Side-chain substitutions in a minibinder against the citrate lyase acyl carrier protein

The target is the acyl carrier protein of citrate lyase from Enterobacterales, or possibly one domain of it. The site considered here lies along one of its helices and extends to a neighbouring strand, nearby loops and the C-terminal segment.

Target sequence: MAGTLESSDVMIRIGPSSEPGIRLELESLVKQQFGAAIEQVVRETLAKLGVERALVSVDDKGALECILRARVQAAALRAAEQTEIQWSAL

Starting minibinder sequence: SKKKQKKIIEKALKRVKKRQKKIDKLSKEIDKAKDDKEKREKAEKMMELLNDQAKDFQKIIFNEDLSGESLARVENLYKDMLKSMIQPDNILN

Modelled complex:
């Protein structure tokens, strides 16, 4: 069976934070093995987009890094429609 | 070699363009659907296609021999993919 149907998703929510910095809440089926790497991708992607303050929720079910990165970028795009976030880093 | 890398990029770009048409069709079908079950089923299929898009962009990005016009074209297609993720994510979240 292809893993796409069961392992194809990561859910990302990005919202305002009352505190400076990126506050990341991570749930992952592979947290023990890959939690640090997942966190690094999320933080690097947001930093490149100029996101310096946000509450970020990640629910990962084993997404490939390229899928994770794309979904973080898409979540940031959605959040910008609700806030003043710079898009120059896409 | 650069020739082999350029061929890999062009094949991936062809797949991305063709797949984006399927993604756009699903988006329109979701807008017209009146049954939540139908909307969810199409959103799941759309998300599977979007995962395939991300995989193909990984191949394109790994081959760093993109020049100005080609780079702009790739960037526009990537932005289209990102915009396309919003609708099914809203349905499935």
């Amino acid at each position: 069976m292809a893993g796409t149907l069961e392992s194809s998703d990561v859910m990302i929510r990005i919202g305002p934070s009352s505190e400076p910095g990126i506050r990341l809440e991570l749930e992952s089926l592979v947290k023990q093995q890959f939690g640090a790497a997942i966190e690094q991708v999320v933080r690097e992607t947001l930093a490149k987009l100029g996101v310096e303050r946000a509450l970020v929720s990640v629910d990962d079910k084993g997404a490939l890094e390229c899928i994770l990165r794309a979904r973080v970028q898409a979540a940031a795009l959605r959040a910008a429609e609700q806030t003043e976030i710079q898009w120059s880093a896409l | 070699s650069k020739k082999k890398q350029k061929k890999i990029i062009e094949k991936a770009l062809k797949r991305v363009k063709k797949r984006q048409k399927k993604i756009d069709k699903l988006s329109k079908e979701i807008d017209k659907a009146k049954d939540d079950k139908e909307k969810r089923e199409k959103a799941e299929k759309m998300m599977e296609l979007l995962n395939d898009q991300a995989k193909d962009f990984q191949k394109i990005i790994f081959n760093e021999d993109l020049s100005g016009e080609s780079l702009a074209r790739v960037e526009n297609l990537y932005k289209d993919m990102l915009k396309s993720m919003i609708q099914p994510d809203n349905i499935l979240n």

All structures and outcomes below are computed, so statements about binding describe the predicted quality of an interface and rest on no experiment. Substitutions are always in the binder, and each mutant is compared with its parent, the best design at that point.

1. L82G removes the side chain of Leu82, which extends from the binder's third helix onto target Ala70 and Gln73. The prediction is that this greatly weakens binding. No reliable docked arrangement emerges, probably because glycine gives up nonpolar contact and also makes the helix more flexible.

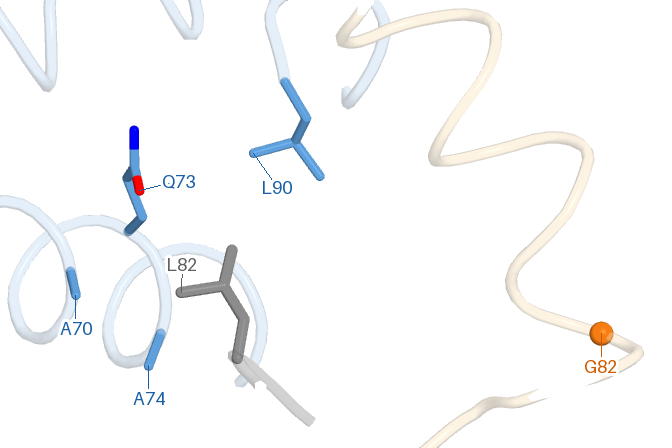
L82G overlaid on the parent's pose, with the old side chain in gray, the new residue in orange, and target Ala70, Gln73, Ala74 and Leu90 in blue. In every panel, a dashed line is a polar contact in that particular model; the text follows the consensus of the predictions, so the two can differ.

2. A54I enlarges Ala54, a second-helix residue resting against target Cys66 and Ile67. Introducing it sharply decreases predicted affinity. The mutant cannot be placed with confidence, which suggests that the helices approach too closely here to admit a bulky side chain.

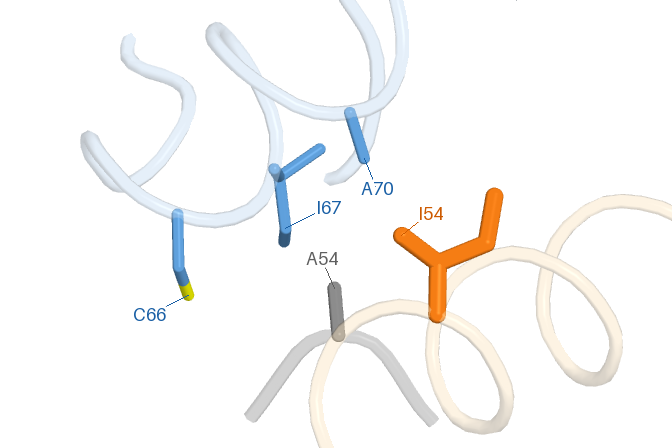
A54I overlaid on the parent's pose, beside target Cys66, Ile67 and Ala70.

3. M47K, K55E, L71S and L82M are made together. In the binder's second helix, Met47 lies against target Arg71 and Lys55 against target Leu64; in the third, Leu71 has no stable contact and Leu82 meets target Ala70 and Gln73. This mutant's computed affinity is lower than the parent's. Its placement is uncertain. Lysine beside target Arg71 may be repelled, but the four effects cannot be separated.

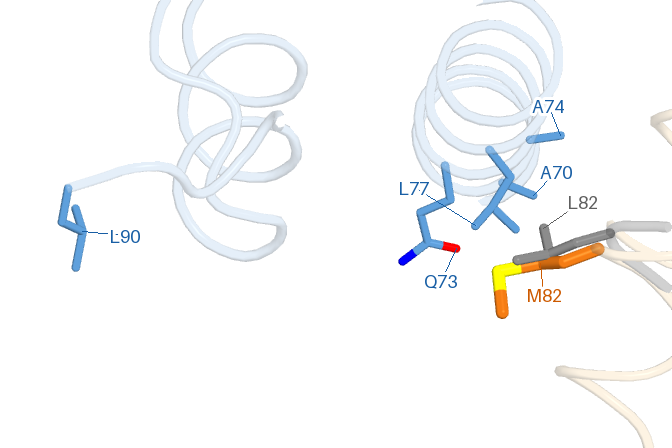
L82M with target Ala70, Gln73, Ala74, Leu77 and Leu90.

4. E44Q and N51D alter the second helix, where Glu44 has no consistent partner and Asn51 rests on target Ile67 while hydrogen bonding to target Arg71. The pair is expected to strengthen binding, and both are carried forward. Binder Gln44 reaches target Thr4, while Asp51 keeps the packing and forms a salt bridge with target Arg71. That charge pairing is a plausible cause, although neither substitution is tested alone.

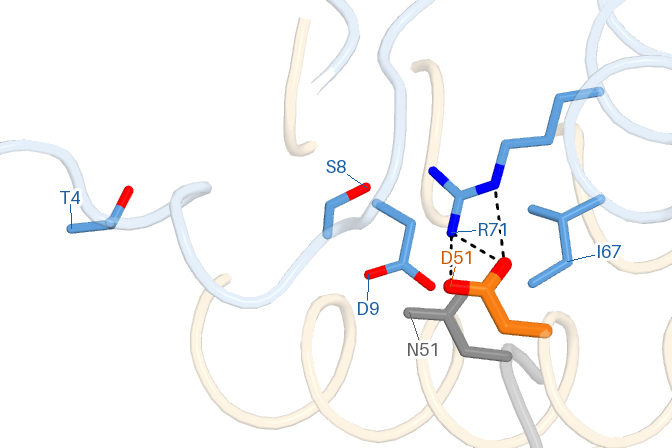
N51D with target Thr4, Ser8, Asp9, Ile67 and Arg71.

5. M47Q and E48K replace Met47, which leans on target Arg71, and its neighbour Glu48, which grazes target Ser7. Introducing them greatly decreases modelled affinity. No dependable complex is obtained. Either the loss of methionine's nonpolar surface or the charge reversal could be responsible on this evidence.

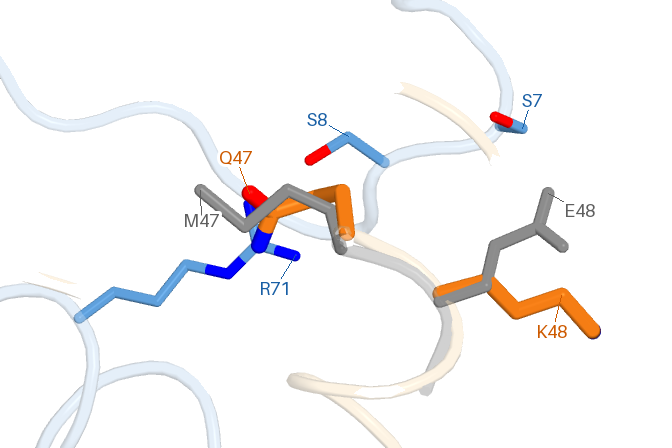
M47Q and E48K overlaid on the parent's pose, near target Ser7, Ser8 and Arg71.

6. K55Y, Y78Q, N90Y and N93Y span the interface. Binder Lys55 touches target Leu64, and Tyr78 hydrogen bonds to target Gln73 while lying against target Trp87 and Leu90. Near the binder's C-terminus, Asn90 hydrogen bonds to target Arg78, and Asn93 meets target Met11 and Arg13. Predicted affinity is far below the parent's. The binding mode is unresolved, perhaps because an aromatic contact is removed while two compact polar residues become bulky.

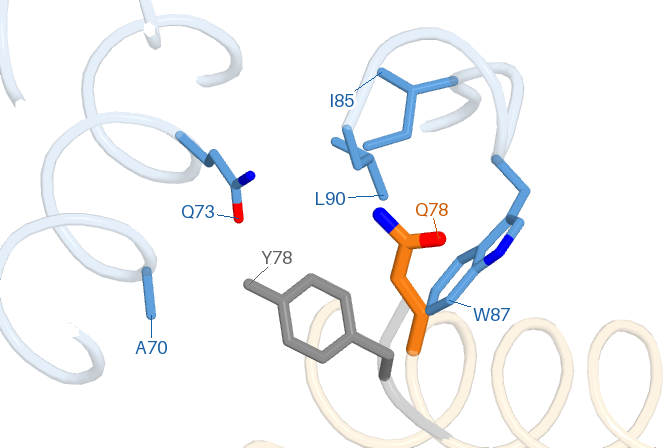
Y78Q overlaid on the parent's pose, among target Ala70, Gln73, Ile85, Trp87 and Leu90.

7. E48K and I61F in the second helix accompany N76K and K83L in the third. Binder Ile61 rests on target Trp87, Glu48 and Lys83 only brush target Ser7 and Thr83 respectively, and Asn76 has no regular partner. The combination is predicted to strengthen binding, and all four enter the parent. Binder Lys48 skims target Thr4 and Glu6, and the others make no lasting contact. The contacts do not explain the gain, although a more positive binder may suit this acidic target.

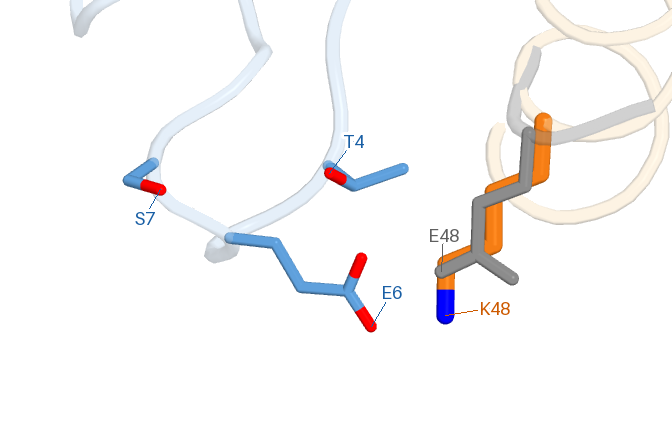
E48K with target Thr4, Glu6 and Ser7.

8. K79E reverses the charge of Lys79, a third-helix residue with no persistent target contact in this parent. Introducing it decreases computed affinity severely. The mutant finds no convincing position, and no lost contact accounts for this. Repulsion between the new carboxylate and the acidic target is one possibility.

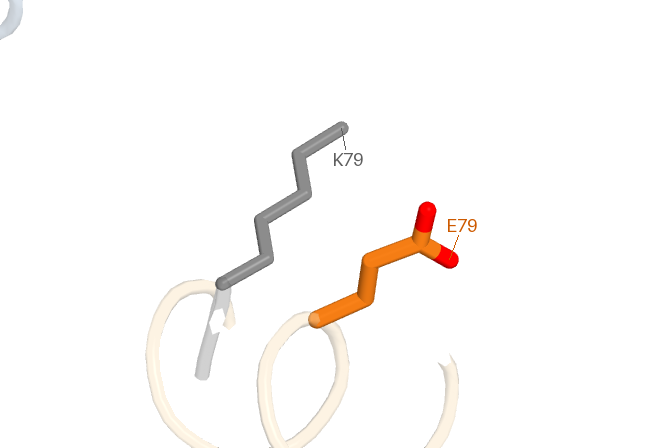
K79E overlaid on the parent's pose, with no target residue near enough to draw.

9. D51S, Y78P, I86A and N90G replace four interface residues. Binder Asp51 pairs with target Arg71 and touches target Ile67, though it sits near the like-charged target Asp9. Binder Tyr78 engages target Gln73, and Ile86 and Asn90 both contact target Arg78. The mutant's expected affinity is much lower than the parent's. No trustworthy complex results; several interactions are presumably lost at once, and proline and glycine may also destabilize the third helix.

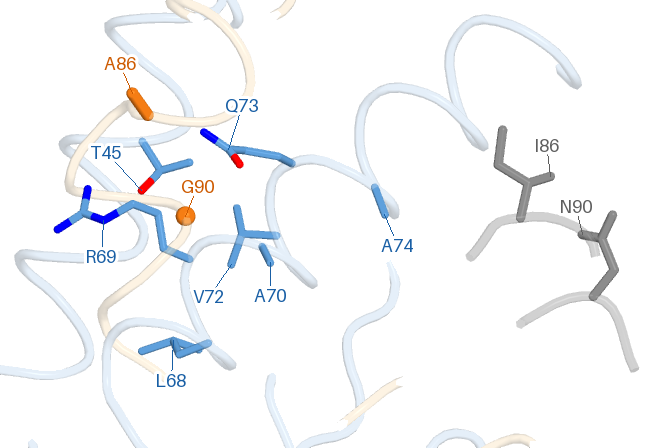
N90G and I86A overlaid on the parent's pose, with target residues including Ala70, Gln73 and Ala74.

10. M47Q and N90D change the binder residues lying against target Arg71 and Arg78 respectively, the latter through a hydrogen bond as well. The prediction is that they greatly weaken binding. The new contacts cannot be assigned reliably, and a disturbance at either arginine could be the cause.

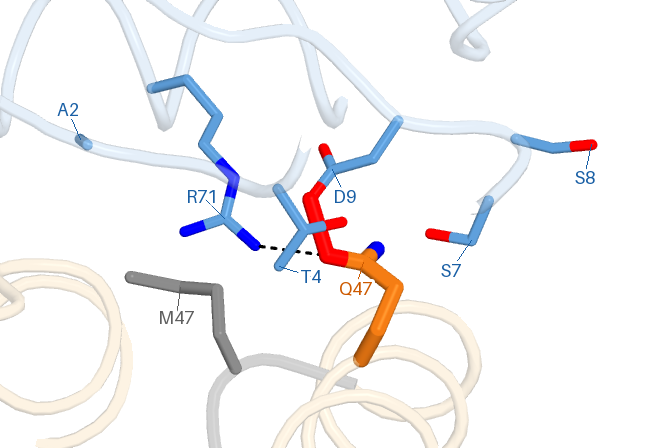
M47Q with target residues including Ser7, Ser8, Asp9 and Arg71.

11. M47Q now appears alone, replacing the methionine that rests on target Arg71. Introducing it steeply decreases predicted affinity. The complex is again poorly defined, so this substitution could by itself account for mutants 5 and 10. Glutamine is similar in length but polar, and together with the lysine of mutant 3 it suggests that this position needs a nonpolar side chain.

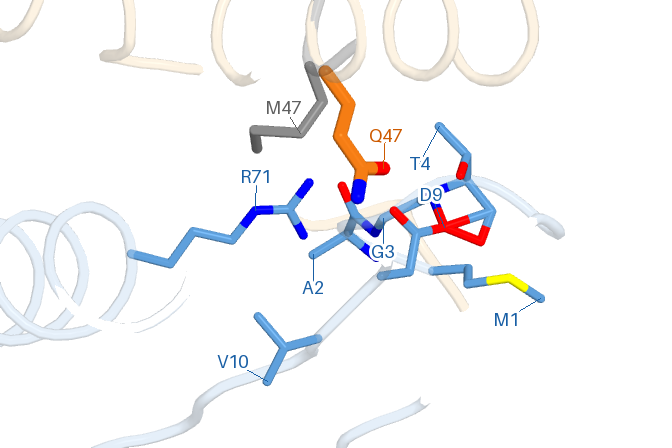
M47Q overlaid on the parent's pose, with target residues including Thr4, Asp9, Val10 and Arg71.

12. N90D alone converts the amide of Asn90, which touches and hydrogen bonds to target Arg78, into a carboxylate. Modelled affinity is far lower than the parent's. No settled arrangement is found, and the parent's contacts do not explain why an acid fares badly beside arginine. A negative charge near a helix C-terminus opposes the helix dipole, which may contribute.

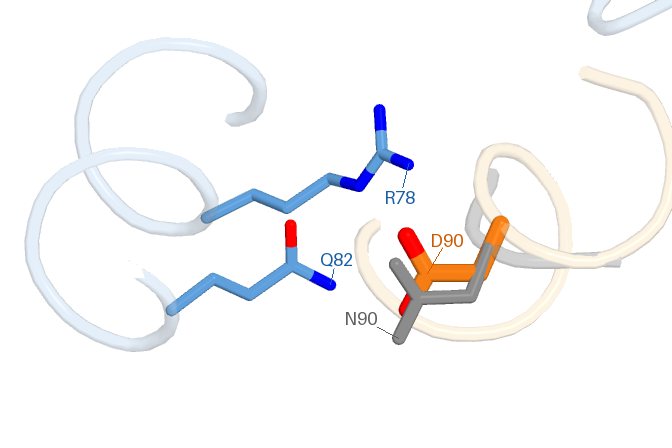
N90D overlaid on the parent's pose, beside target Arg78 and Gln82.

13. P88S replaces Pro88, which sits within the third helix without a stable target contact. It is expected to strengthen binding and is retained. Binder Ser88 only grazes target Arg71, but the surrounding interface shifts. Binder Asp51 gains packing and a hydrogen bond with target Ser8, and Met47 trades its packing against target Arg71 for a backbone hydrogen bond. Binder Leu82 leaves target Leu77, and Asp89 loses its salt bridge to target Arg78. Removing proline probably lets the helix become more regular and seat differently.

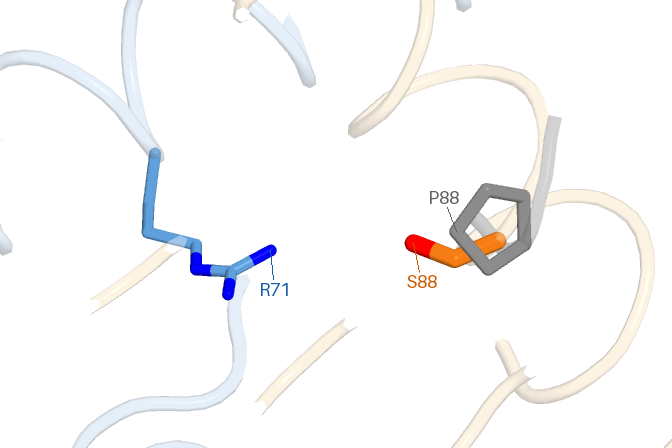
P88S beside target Arg71.

14. L83W enlarges third-helix Leu83, which in the current parent lies on target Ile85. Introducing it decreases computed affinity. Binder Trp83 reaches target Trp87, and Asn93 gains a backbone hydrogen bond to target Arg13. However, binder Tyr78, Leu82 and Lys48 lose contact with target Trp87, Ile85 and Ser7 respectively. The large indole seems to win its contact by displacing its neighbours.

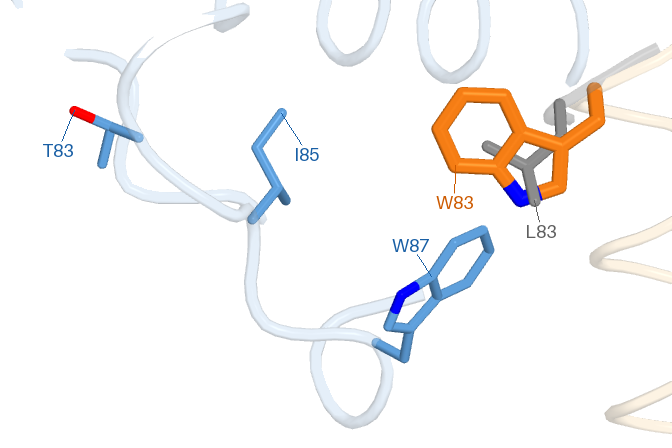
L83W with target Thr83, Ile85 and Trp87.

15. E75K reverses the charge of third-helix Glu75, which lies against target Trp87 and hydrogen bonds to it. The mutant's predicted affinity is higher, and it becomes the parent. Binder Lys75 keeps the packing without the hydrogen bond. Its methylene chain can cover the indole, and the gain may come from a charge better matched to the acidic target.

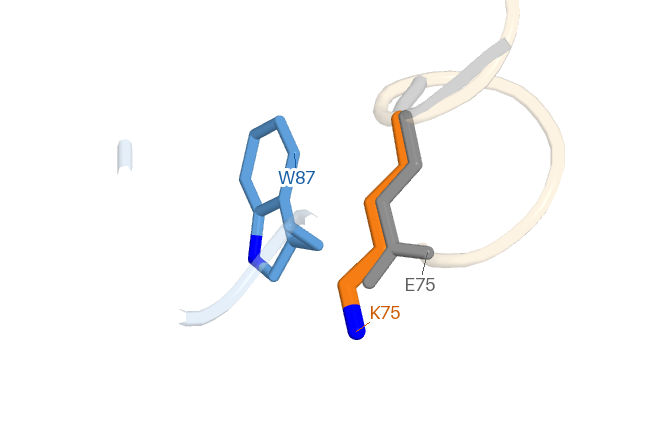
E75K beside target Trp87.

16. S88R places a long cationic side chain where Ser88 lightly touches target Arg71. The prediction is that this weakens binding greatly. Binder Arg88 lies close to target Arg71, making repulsion the likely cause. Binder Met47 loses its backbone hydrogen bond to that arginine, and Gln44 and Lys48 leave target Ser7. New packing against target Thr4, Cys66 and Leu77 apparently cannot compensate.

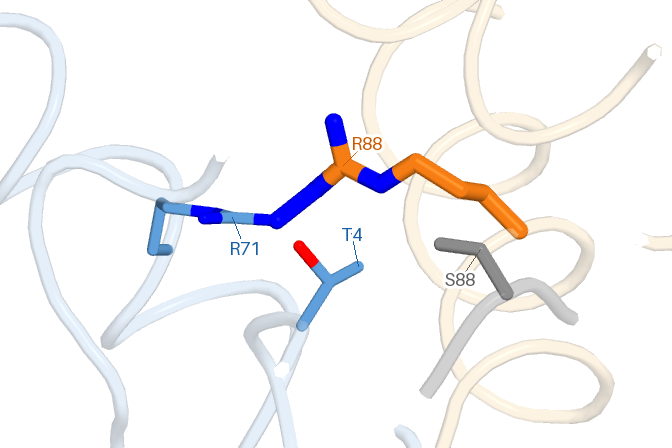
S88R with target Thr4 and Arg71.

17. Q44K, F61K, K75E and S88A are combined. In the parent, Gln44 meets target Ser7, Phe61 and Lys75 both rest on target Trp87, and Ser88 brushes target Arg71. Introducing the set decreases modelled affinity. Of the four new residues only Glu75 holds its contact, and binder Met47 and Lys48 also lose interactions. Weaker cover of target Trp87 and the reversal of E75K may both contribute, but neither is isolated here.

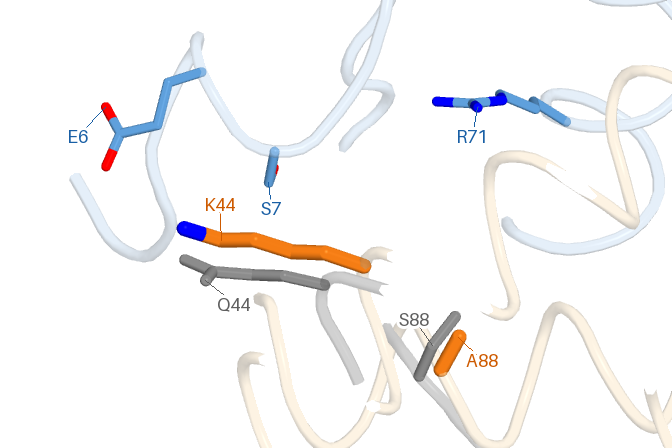
Q44K and S88A with target Glu6, Ser7 and Arg71.

18. K79M replaces Lys79, which now lies against target Ile85 and hydrogen bonds to its backbone. Predicted affinity is similar to the parent's, and lysine stays. Binder Met79 spreads across target Leu77, Thr83, Glu84 and Ile85, while binder Leu82 and Leu83 move from target Ile85 to target Leu77 and Thr83. Broader packing appears to offset the lost hydrogen bond. The penalty for K79E therefore probably owes more to the added acid than to the missing lysine, although the parents differ.

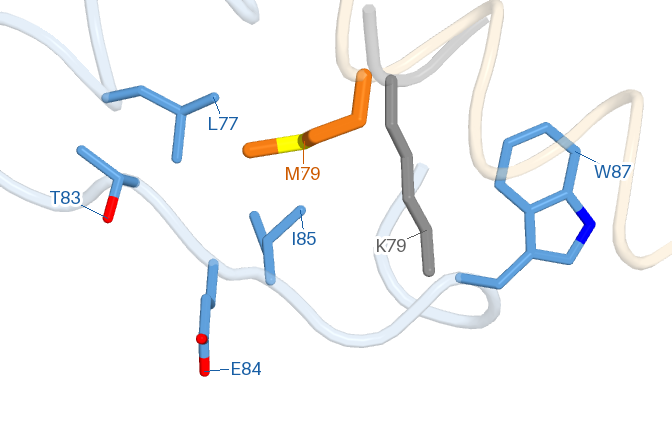
K79M with target Leu77, Thr83, Glu84, Ile85 and Trp87.

19. A54R lengthens Ala54, which sits against target Ile67. It is predicted to weaken binding drastically. No credible docking remains. Because nonpolar isoleucine and charged arginine fare alike, size is the likeliest constraint at this position.

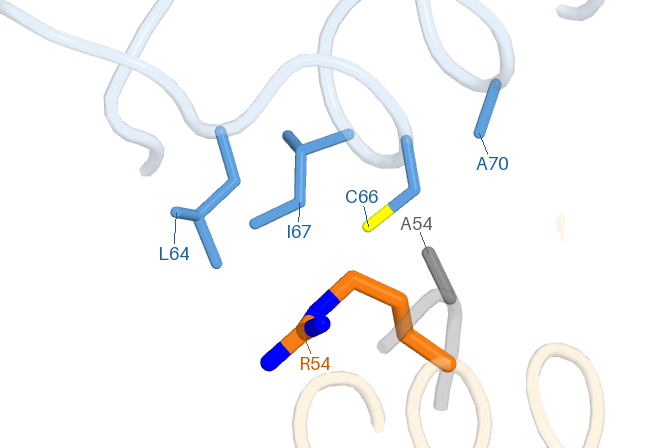
A54R overlaid on the parent's pose, among target Leu64, Cys66, Ile67 and Ala70.

The best design overall is mutant 15, which carries E44Q, E48K, N51D, I61F, E75K, N76K, K83L and P88S. It is predicted to bind far better than the starting design, and its interface is modelled with confidence.

Final sequence: SKKKQKKIIEKALKRVKKRQKKIDKLSKEIDKAKDDKEKREKAQKMMKLLDDQAKDFQKIFFNEDLSGESLARVKKLYKDMLLSMIQSDNILN

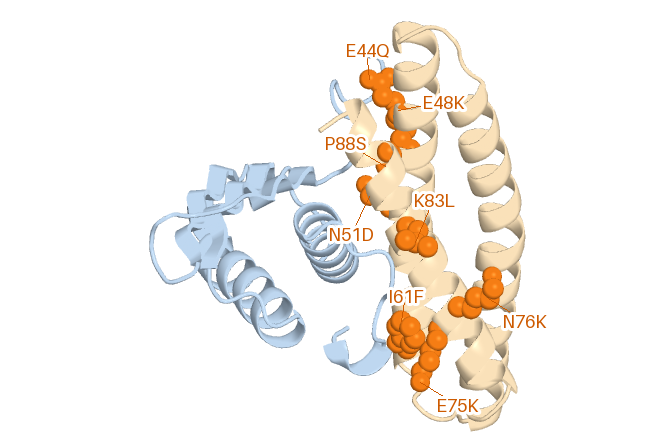
The whole final complex, with the target in pale blue, the binder in pale orange and the side chains that differ from the start as orange spheres.

Taken together, the predictions favor two binder helices fitted closely against the target helix running from Cys66 to Arg78. Single substitutions support a small residue at binder position 54, facing target Ile67, a leucine at 82 over target Ala70, Gln73 and Ala74, and a nonpolar methionine at 47 near target Met11 and Arg71. Binder Tyr78, Met85 and Ile86 complete this surface, although none is tested alone.

Around that core, the predictions treat the target's two interface arginines differently. Target Arg71 pairs with an aspartate at binder position 51, a gain seen only together with E44Q, whereas target Arg78 is better served by neutral asparagine than by aspartate at position 90. Lysine is favored over glutamate at binder position 75, where it joins Phe61 and Tyr78 around target Trp87. Serine is preferred to proline at binder position 88, and position 79 accepts lysine or methionine. The binder features predicted to cost affinity are bulk at 54, glycine at 82, glutamine at 47, tryptophan at 83, arginine at 88, and acidic side chains at 75, 79 and 90.